The target is a bacterial DUF1214 domain-containing protein.

Target sequence: MVGELFEFRNYGIPLAHHWSTQRTGAAFGTDYLMRTAVAKSNIFVNTANETTYYYQDLDDQGERLNGSRTYTMHFEAGQLPPVRGFWSLTVYNKHHFFHPNELDRFSLGTKNKNLAYGQDGSLTLTVGGEAPSDPALHANWLPAPDEEFTLYLRAYWPDTSIVEGSWQPPAVARS

Starting minibinder sequence: SSLEERLQFARNEYKIHVLDYKTYYEDVKRDGELGSEETKQILRSMLREIMSIKVVIRILERELARQQ

In silico complex, binder last:
Amino acid sequence: MVGELFEFRNYGIPLAHHWSTQRTGAAFGTDYLMRTAVAKSNIFVNTANETTYYYQDLDDQGERLNGSRTYTMHFEAGQLPPVRGFWSLTVYNKHHFFHPNELDRFSLGTKNKNLAYGQDGSLTLTVGGEAPSDPALHANWLPAPDEEFTLYLRAYWPDTSIVEGSWQPPAVARS
Amino acid sequence: SSLEERLQFARNEYKIHVLDYKTYYEDVKRDGELGSEETKQILRSMLREIMSIKVVIRILERELARQQ
């Protein structure tokens, strides 16, 4: 029972590129104990229309994400997570703790005002244990531990394309 | 996964959500959008999520204390 409660993606809705999501938009995925605790608190949980979460444990080859590798996520022009509010991409280690790093950077998203865009309007984020050699790309780098890790993509106040599933996160591709 | 790992995860989620709320609040304030009903709904939604995480933390703390 405890092991099942810890495995956040086991009962999620599978998406392309090994992403998964939850219809209810719950912050804790499929963790039954934590979701039961919220229900007992008599607090309304946000619907998928208010918050949507995407979870990724695997790269585009189906292998466990590991910060010993470098990965990219490429958003074509106009294809950032379509939200009226806020989106963020967060790294958690295999125990779901933050990865301490010199940048104190645990997520990238709407709050990061200095992200570097391509001339075509696309955005490429880099995730990995090693800083990019090009300093111009450091703004787009999300440090990951030199071990297994998980990505969470959060969408606050998503557009209907997220809710209906026509927009999904891009692949987490090996560099 | 132990109760300790779940508790630490919930605490980290709390920190991120609080930071995201503060950042979004300052962005919309700077842009003059605090009076917008849509912005108010988004802020309330973010606060609801923060509040639910805080309740989960409290429940996990109680559960951990019972096991000791």

All structures and binding outcomes described here come from computation, not experiment.

## Mutant 1

With S1M, I16V and E49Q, predicted binding is reduced relative to the starting design, which remains the template. In the template, Ser1 makes no stable contact, Ile16 on helix 1 rests against target Phe98 and Arg154, and Glu49 on helix 2 hydrogen-bonds to target Asn46, Thr51 and Tyr53. The mutant cannot be placed reliably, so its contacts offer no explanation.

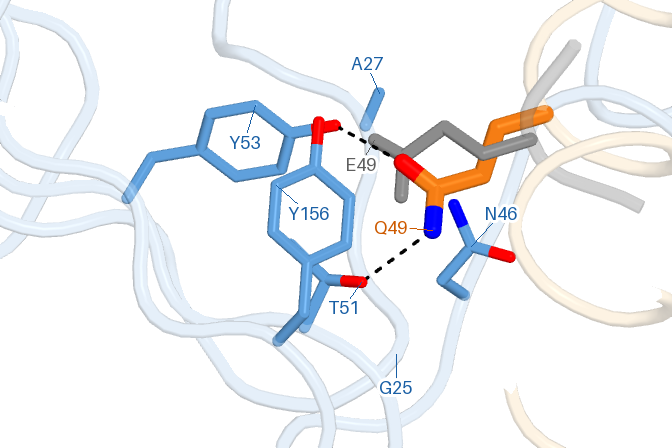
E49Q near target Asn46, Thr51 and Tyr53, with the old side chain gray, the new one orange and target residues blue. The close-ups each come from a single predicted structure, whose polar contacts are dashed; the text follows the consensus of the predictions, so the two can differ.

## Mutant 2

N12K, S45W and S52M together are predicted to be severely damaging. Originally, Asn12 lies against target Phe98, Ser45 meets target Asn46 and Trp157, and Ser52 grazes target Ile43. All the replacements are larger, so crowding is plausible, but no dependable binding mode emerges to confirm it.

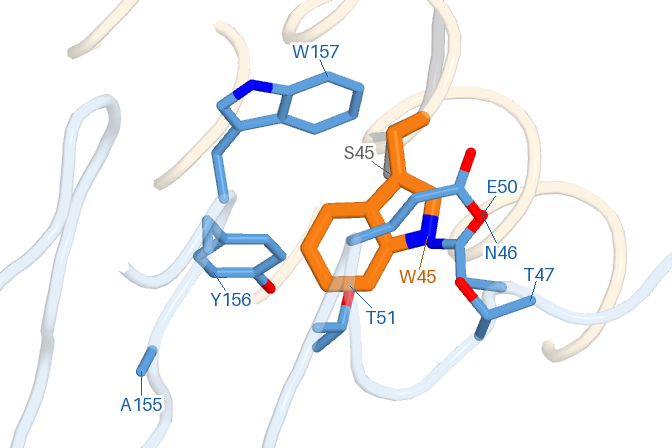
S45W laid onto the template's pose, near target Asn46, Glu50 and Trp157.

## Mutant 3

H17E and T23A, both on helix 1, are predicted to be advantageous as a pair. His17 hydrogen-bonds to target Tyr53, Arg154 and Tyr156; Glu17 keeps the Tyr53 bond and forms a salt bridge with Arg154. Ala23 touches target Lys111, as threonine does. The new charge pair is a likely source of the gain, although the edits are not separated. Both enter the template.

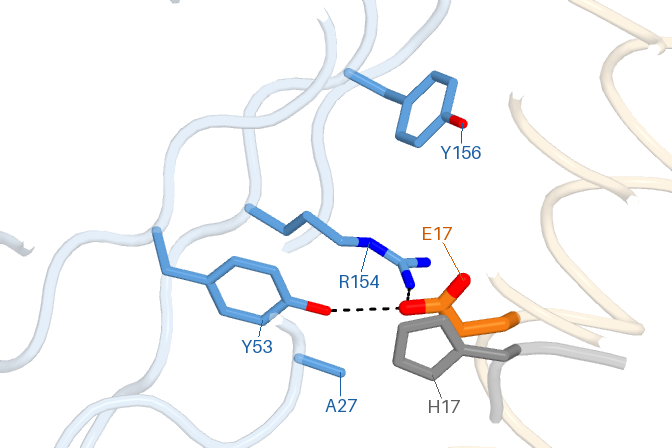
H17E beside target Tyr53, Arg154 and Tyr156.

## Mutant 4

The mutant carrying R6Q, F9L and K15S scores far below the template. The edits remove Arg6, which pairs with target Asp31, and the Phe9 ring, which sits among target Phe28, Tyr92, His96 and Tyr152. Binder Lys15 makes only glancing contact. Losing the charge pair or the ring may loosen helix 1, but the mutant's placement is too uncertain to tell.

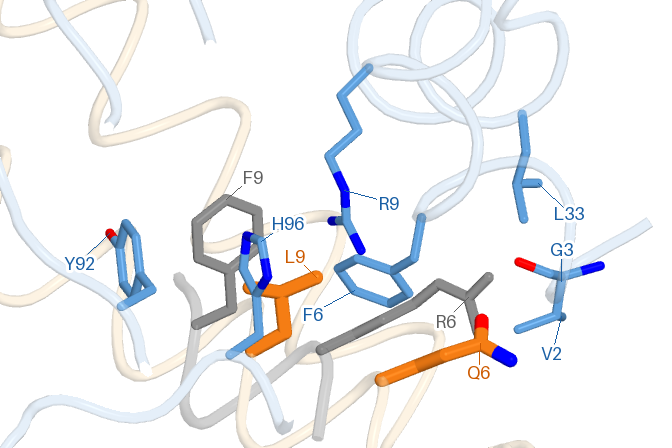
F9L and R6Q with target Phe6, Leu33, Tyr92 and His96.

## Mutant 5

D27M is expected to give a weaker binder. Asp27, on helix 1, forms a salt bridge with target Lys113, whereas methionine only leans against that lysine and target Thr110. Farther away, binder Glu5 loses its hydrogen bond to target His95. Nonpolar contact appears to be a poor substitute for the charge pair.

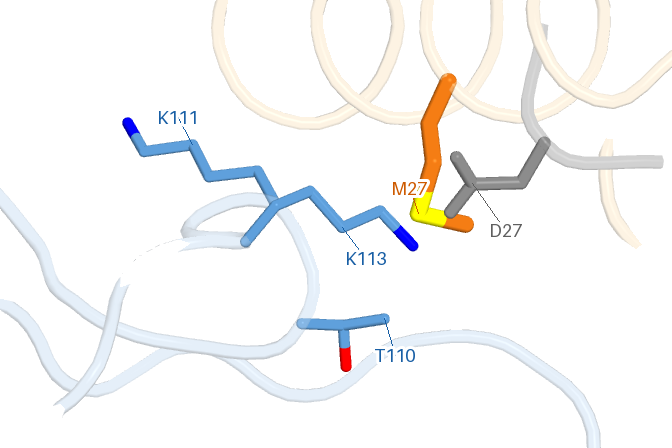
D27M next to target Thr110, Lys111 and Lys113.

## Mutant 6

E17H with E49Q is predicted to be tolerated, scoring about level with the template, which is kept. His17 hydrogen-bonds to target Tyr53 and Arg154 but gives up the salt bridge. Gln49 retains a hydrogen bond to target Asn46 and loses the one to Tyr53. The edits may each matter little, or their effects may cancel.

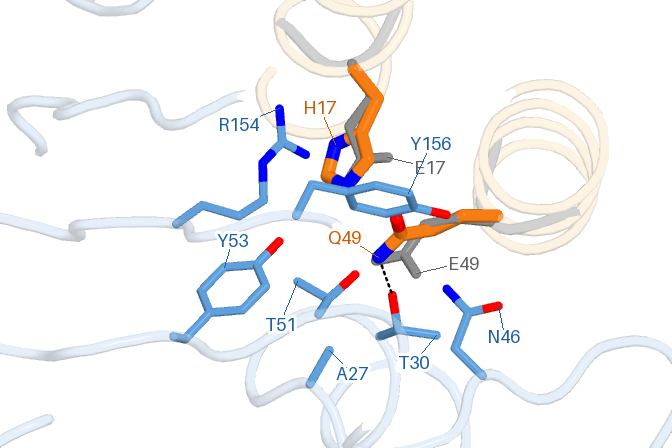
E49Q and E17H among target Asn46, Tyr53 and Arg154.

## Mutant 7

Predicted binding is sharply reduced by F9Y, D31E and E49Q. In the template, Phe9 occupies an aromatic patch that includes target Tyr92 and Tyr152, binder Asp31 has no lasting partner, and Glu49 bonds to target Asn46 and Tyr53. The mutant lacks a trustworthy bound structure, and the loss cannot be assigned to any one edit.

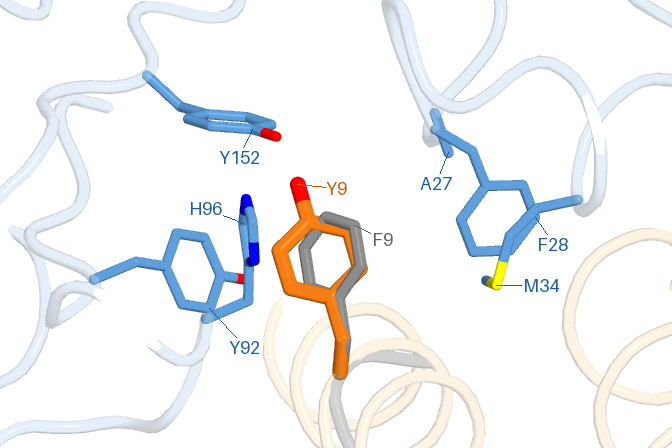
F9Y superimposed on the template's pose, with target Phe28, Tyr92, His96 and Tyr152.

## Mutant 8

The combination of I16A, E49Q and V56T scores far above the template. Ala16 still reaches target Phe98 with much less bulk. Gln49 gives up the glutamate's hydrogen bonds and only brushes target Tyr53, while Thr56 keeps contact with target Val38 but not Phe28 or Met34.

On helix 1, Gln8 gains a hydrogen bond to the backbone of target His95 and Asn12 settles against target His96 and Phe97, although binder Glu5 and Arg6 lose polar contacts. A smaller residue at 16 may let the helix seat better, but this mutant alone cannot show that. All three edits are carried forward.

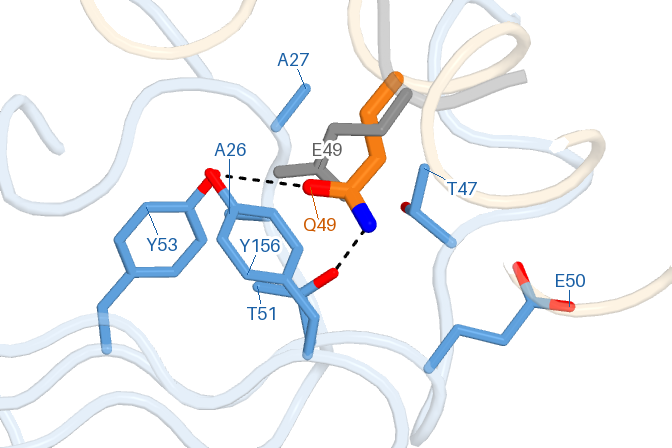
E49Q near target Glu50, Thr51 and Tyr53.

## Mutant 9

S2Y, E13I and V55Y are expected to produce a much weaker binder. Glu13 on helix 1 hydrogen-bonds to target Tyr92 and His96 and pairs with Arg154; isoleucine offers only nonpolar contact with target Tyr92 and Tyr152. Tyr2 picks up target Phe6, Tyr55 meets target Ile43 more loosely than valine does, and the binder shifts. Loss of the Glu13 polar network is a probable contributor.

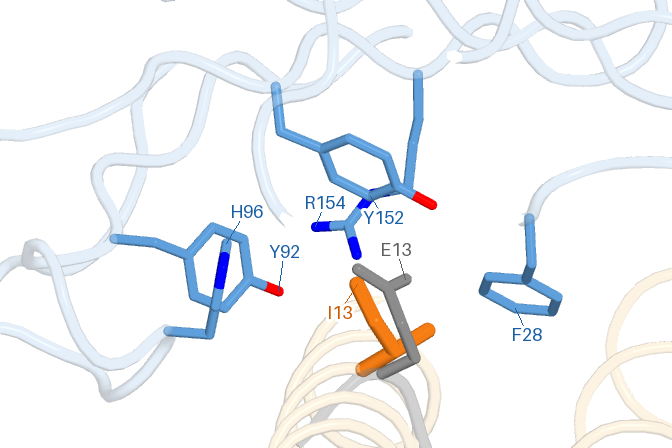
E13I among target Tyr92, His96, Tyr152 and Arg154.

## Mutant 10

R48Q is predicted to be highly damaging. Arg48 on helix 2 forms a salt bridge with target Glu50, and the shorter, neutral glutamine finds no consistent partner. As this is the only edit, the result suggests that the charge pair is an important anchor for the helix.

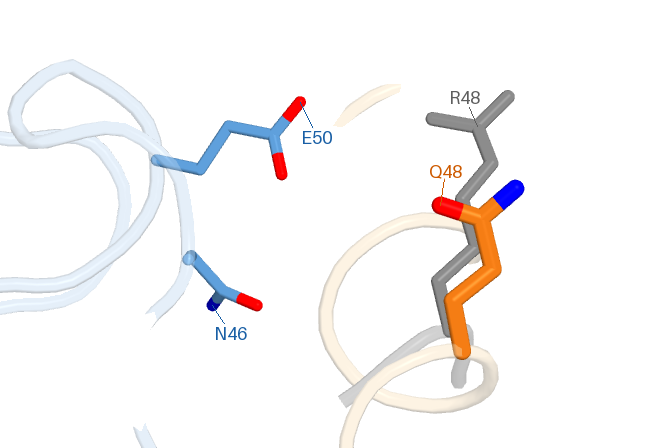
R48Q beside target Asn46 and Glu50.

## Mutant 11

With the reversion A16I, predicted binding is greatly reduced. Both side chains touch target Phe98, but with isoleucine the binder moves: Gln8 loses its bond to the backbone of target His95, and Asn12 trades packing against target His96 and Phe97 for Phe98. This undoes contacts gained in mutant 8 and supports the inference that a small residue at 16 helps helix 1 seat.

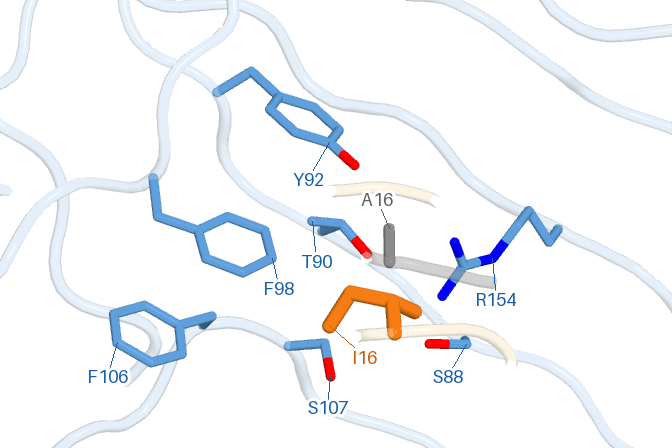
A16I with target Tyr92, Phe98 and Arg154.

## Mutant 12

D20P with M46R scores far below the template. Asp20 hydrogen-bonds to target Ser88 and Tyr156, and binder Met46 rests on that same tyrosine. No reliable complex is obtained for the mutant. Proline may distort helix 1, and arginine may suit the aromatic surface under helix 2 poorly.

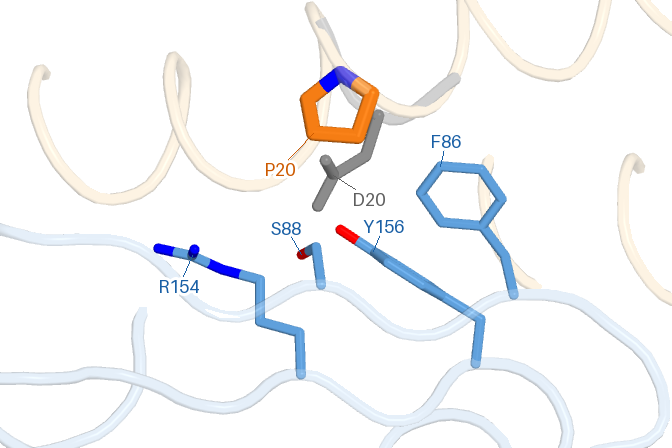
D20P overlaid on the template's pose, near target Phe86, Ser88 and Tyr156.

## Mutant 13

N12S and S36N are predicted to be strongly damaging. Ser12 preserves the hydrogen bond to the backbone of target His96, but lies against target Tyr92 instead of His96 and Phe97. Binder position 36, in a loop, has no persistent contact in either form. Poorer packing at 12 is the more direct explanation, though an effect on the loop is not excluded.

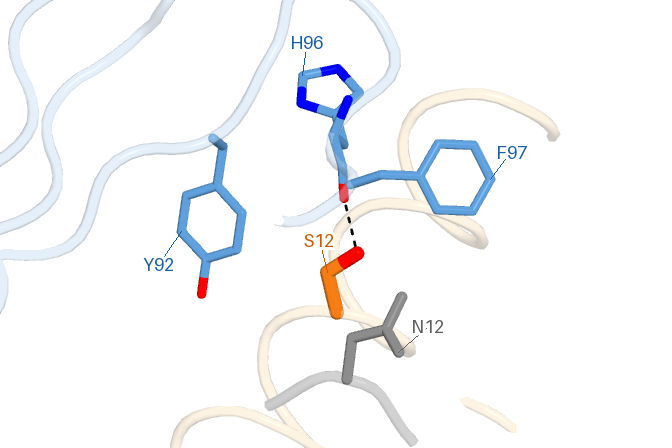
N12S next to target Tyr92, His96 and Phe97.

## Mutant 14

A much weaker binder is expected from E17R, Q49V and I59H. Arg17 still hydrogen-bonds to target Tyr53, but it replaces the salt bridge to target Arg154 with a nearby positive charge. On helix 2, Val49 and His59 lose contacts that are already marginal. Repulsion at 17 is therefore a likely, though unisolated, cause.

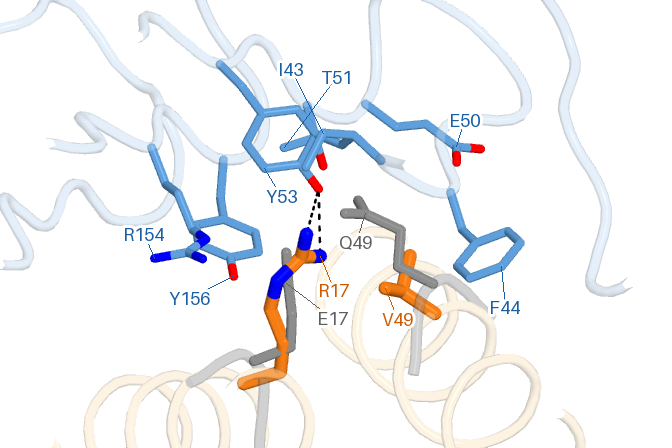
E17R and Q49V with target Phe44, Tyr53 and Arg154.

## Mutant 15

Predicted binding is markedly reduced with D20E and A23K. The longer Glu20 keeps the bond to target Ser88 and pairs with Lys111, but leaves target Phe86 and Tyr156. Lys23 bonds to target Ser107 while bringing like charge close to Lys111. The binder shifts, and its Asp27 loses the salt bridge to target Lys113. This stretch seems to suit shorter side chains.

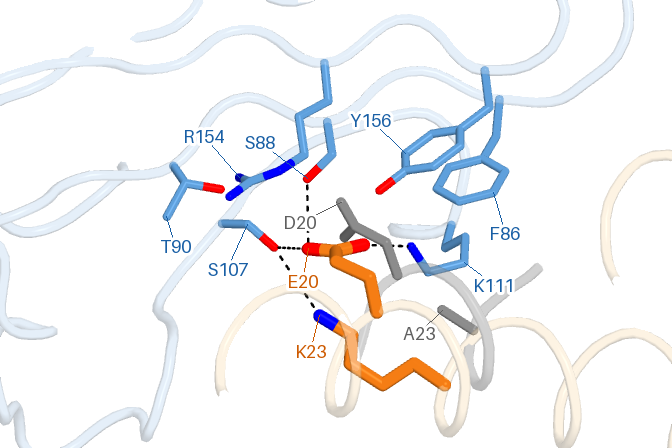
D20E and A23K near target Phe86, Ser88, Ser107 and Lys111.

## Mutant 16

E17Y, S45Y and Q49Y together score far below the template. Tyr17 spreads over target Thr51, Tyr53, Arg154 and Tyr156 but cannot form the salt bridge. Tyr45 adds target Glu50 to the existing Trp157 contact, and Tyr49 only skims the surface. The binder is displaced, suggesting that the added bulk fits poorly and does not make up for the lost charge.

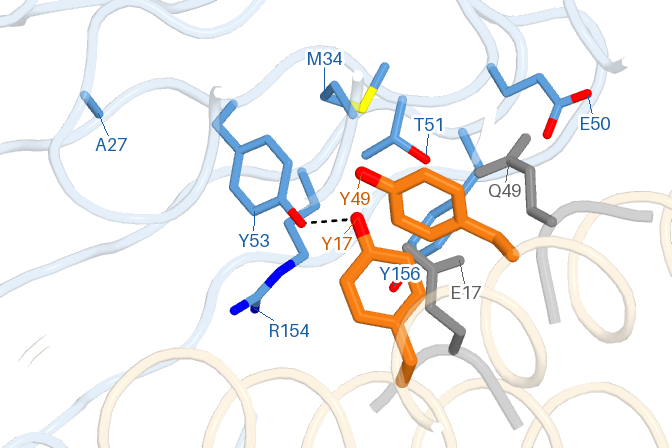
E17Y and Q49Y among target Thr51, Tyr53, Arg154 and Tyr156.

## Mutant 17

A23E, Q49E and V55E are predicted to be very damaging. Glu23 forms a salt bridge with target Lys111 but loses alanine's contact with target Phe86. Glu49 gains hydrogen bonds to target Val45, Asn46 and Tyr53, while Glu55 loses valine's contact with target Ile43. The new polar contacts do not explain the result; lost nonpolar packing or the cost of burying charge may outweigh them.

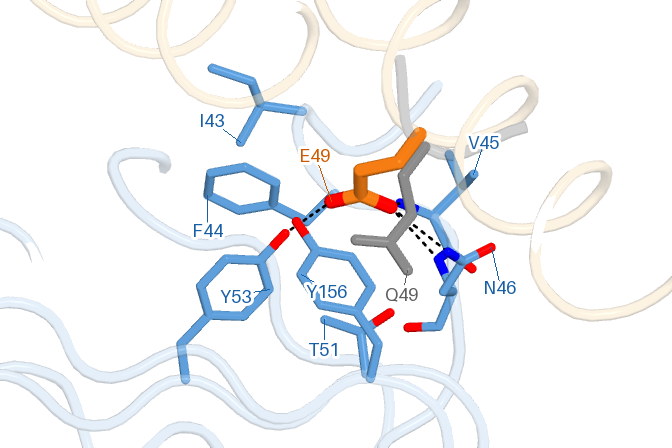
Q49E beside target Phe44, Val45, Asn46 and Tyr53.

## Mutant 18

F9Y alone is expected to give a stronger binder. Like phenylalanine, Tyr9 contacts target Phe6 and His96, but it exchanges target Phe8, Phe28 and Met34 for Leu5, Ile43 and Tyr152. It also hydrogen-bonds to Tyr152, so the hydroxyl probably adds a polar anchor to the ring's packing. The same edit appears in mutant 7, where the loss presumably reflects the accompanying edits or the earlier template. F9Y is retained.

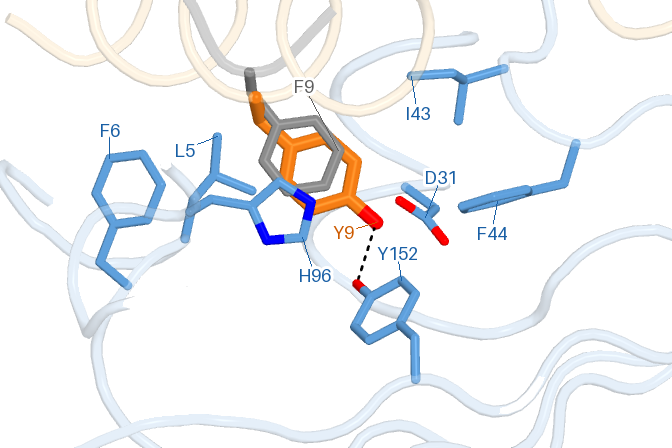
F9Y among target Leu5, Phe6, Ile43, His96 and Tyr152.

## Final design

Mutant 18 is the best design overall and scores far above the start, with a confidently predicted interface. It carries F9Y, I16A, H17E, T23A, E49Q and V56T.

Final sequence: SSLEERLQYARNEYKAEVLDYKAYYEDVKRDGELGSEETKQILRSMLRQIMSIKVTIRILERELARQQ

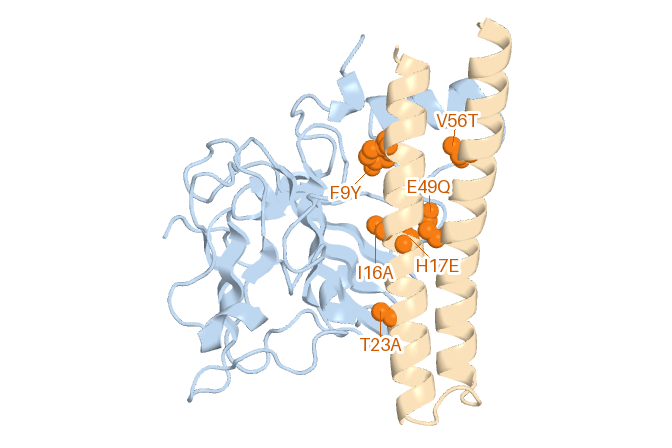
The final complex, with the target pale blue, the binder pale orange and side chains that differ from the start as orange spheres.

## What the predictions favor

On helix 1, single edits favor tyrosine at 9 against target Tyr152, a small alanine at 16 beside target Phe98, and aspartate at 27 opposite target Lys113. Combined edits suggest, less firmly, glutamates at 13 and 17 around target Arg154, although histidine at 17 is tolerated alongside E49Q. They also point to Asn12 against target His96 and Phe97, Asp20 bonded to target Ser88 and Tyr156, and a compact Ala23 near target Phe86.

On helix 2, the clearest preference is for Arg48 paired with target Glu50. In the final model, Gln49 bonds to the backbone of target Ile43, Val45 and Asn46, Glu38 pairs with target Arg84, Ile42 and Ser45 cover target Trp157, and Met46 covers target Tyr156.

The predictions disfavor added bulk at binder position 16 and loss of charge at 27 or 48. On the weaker evidence of combined edits, they also disfavor a nonpolar residue at 13, arginine or tyrosine at 17, proline at 20, long charged residues at 23 and large aromatics at 45.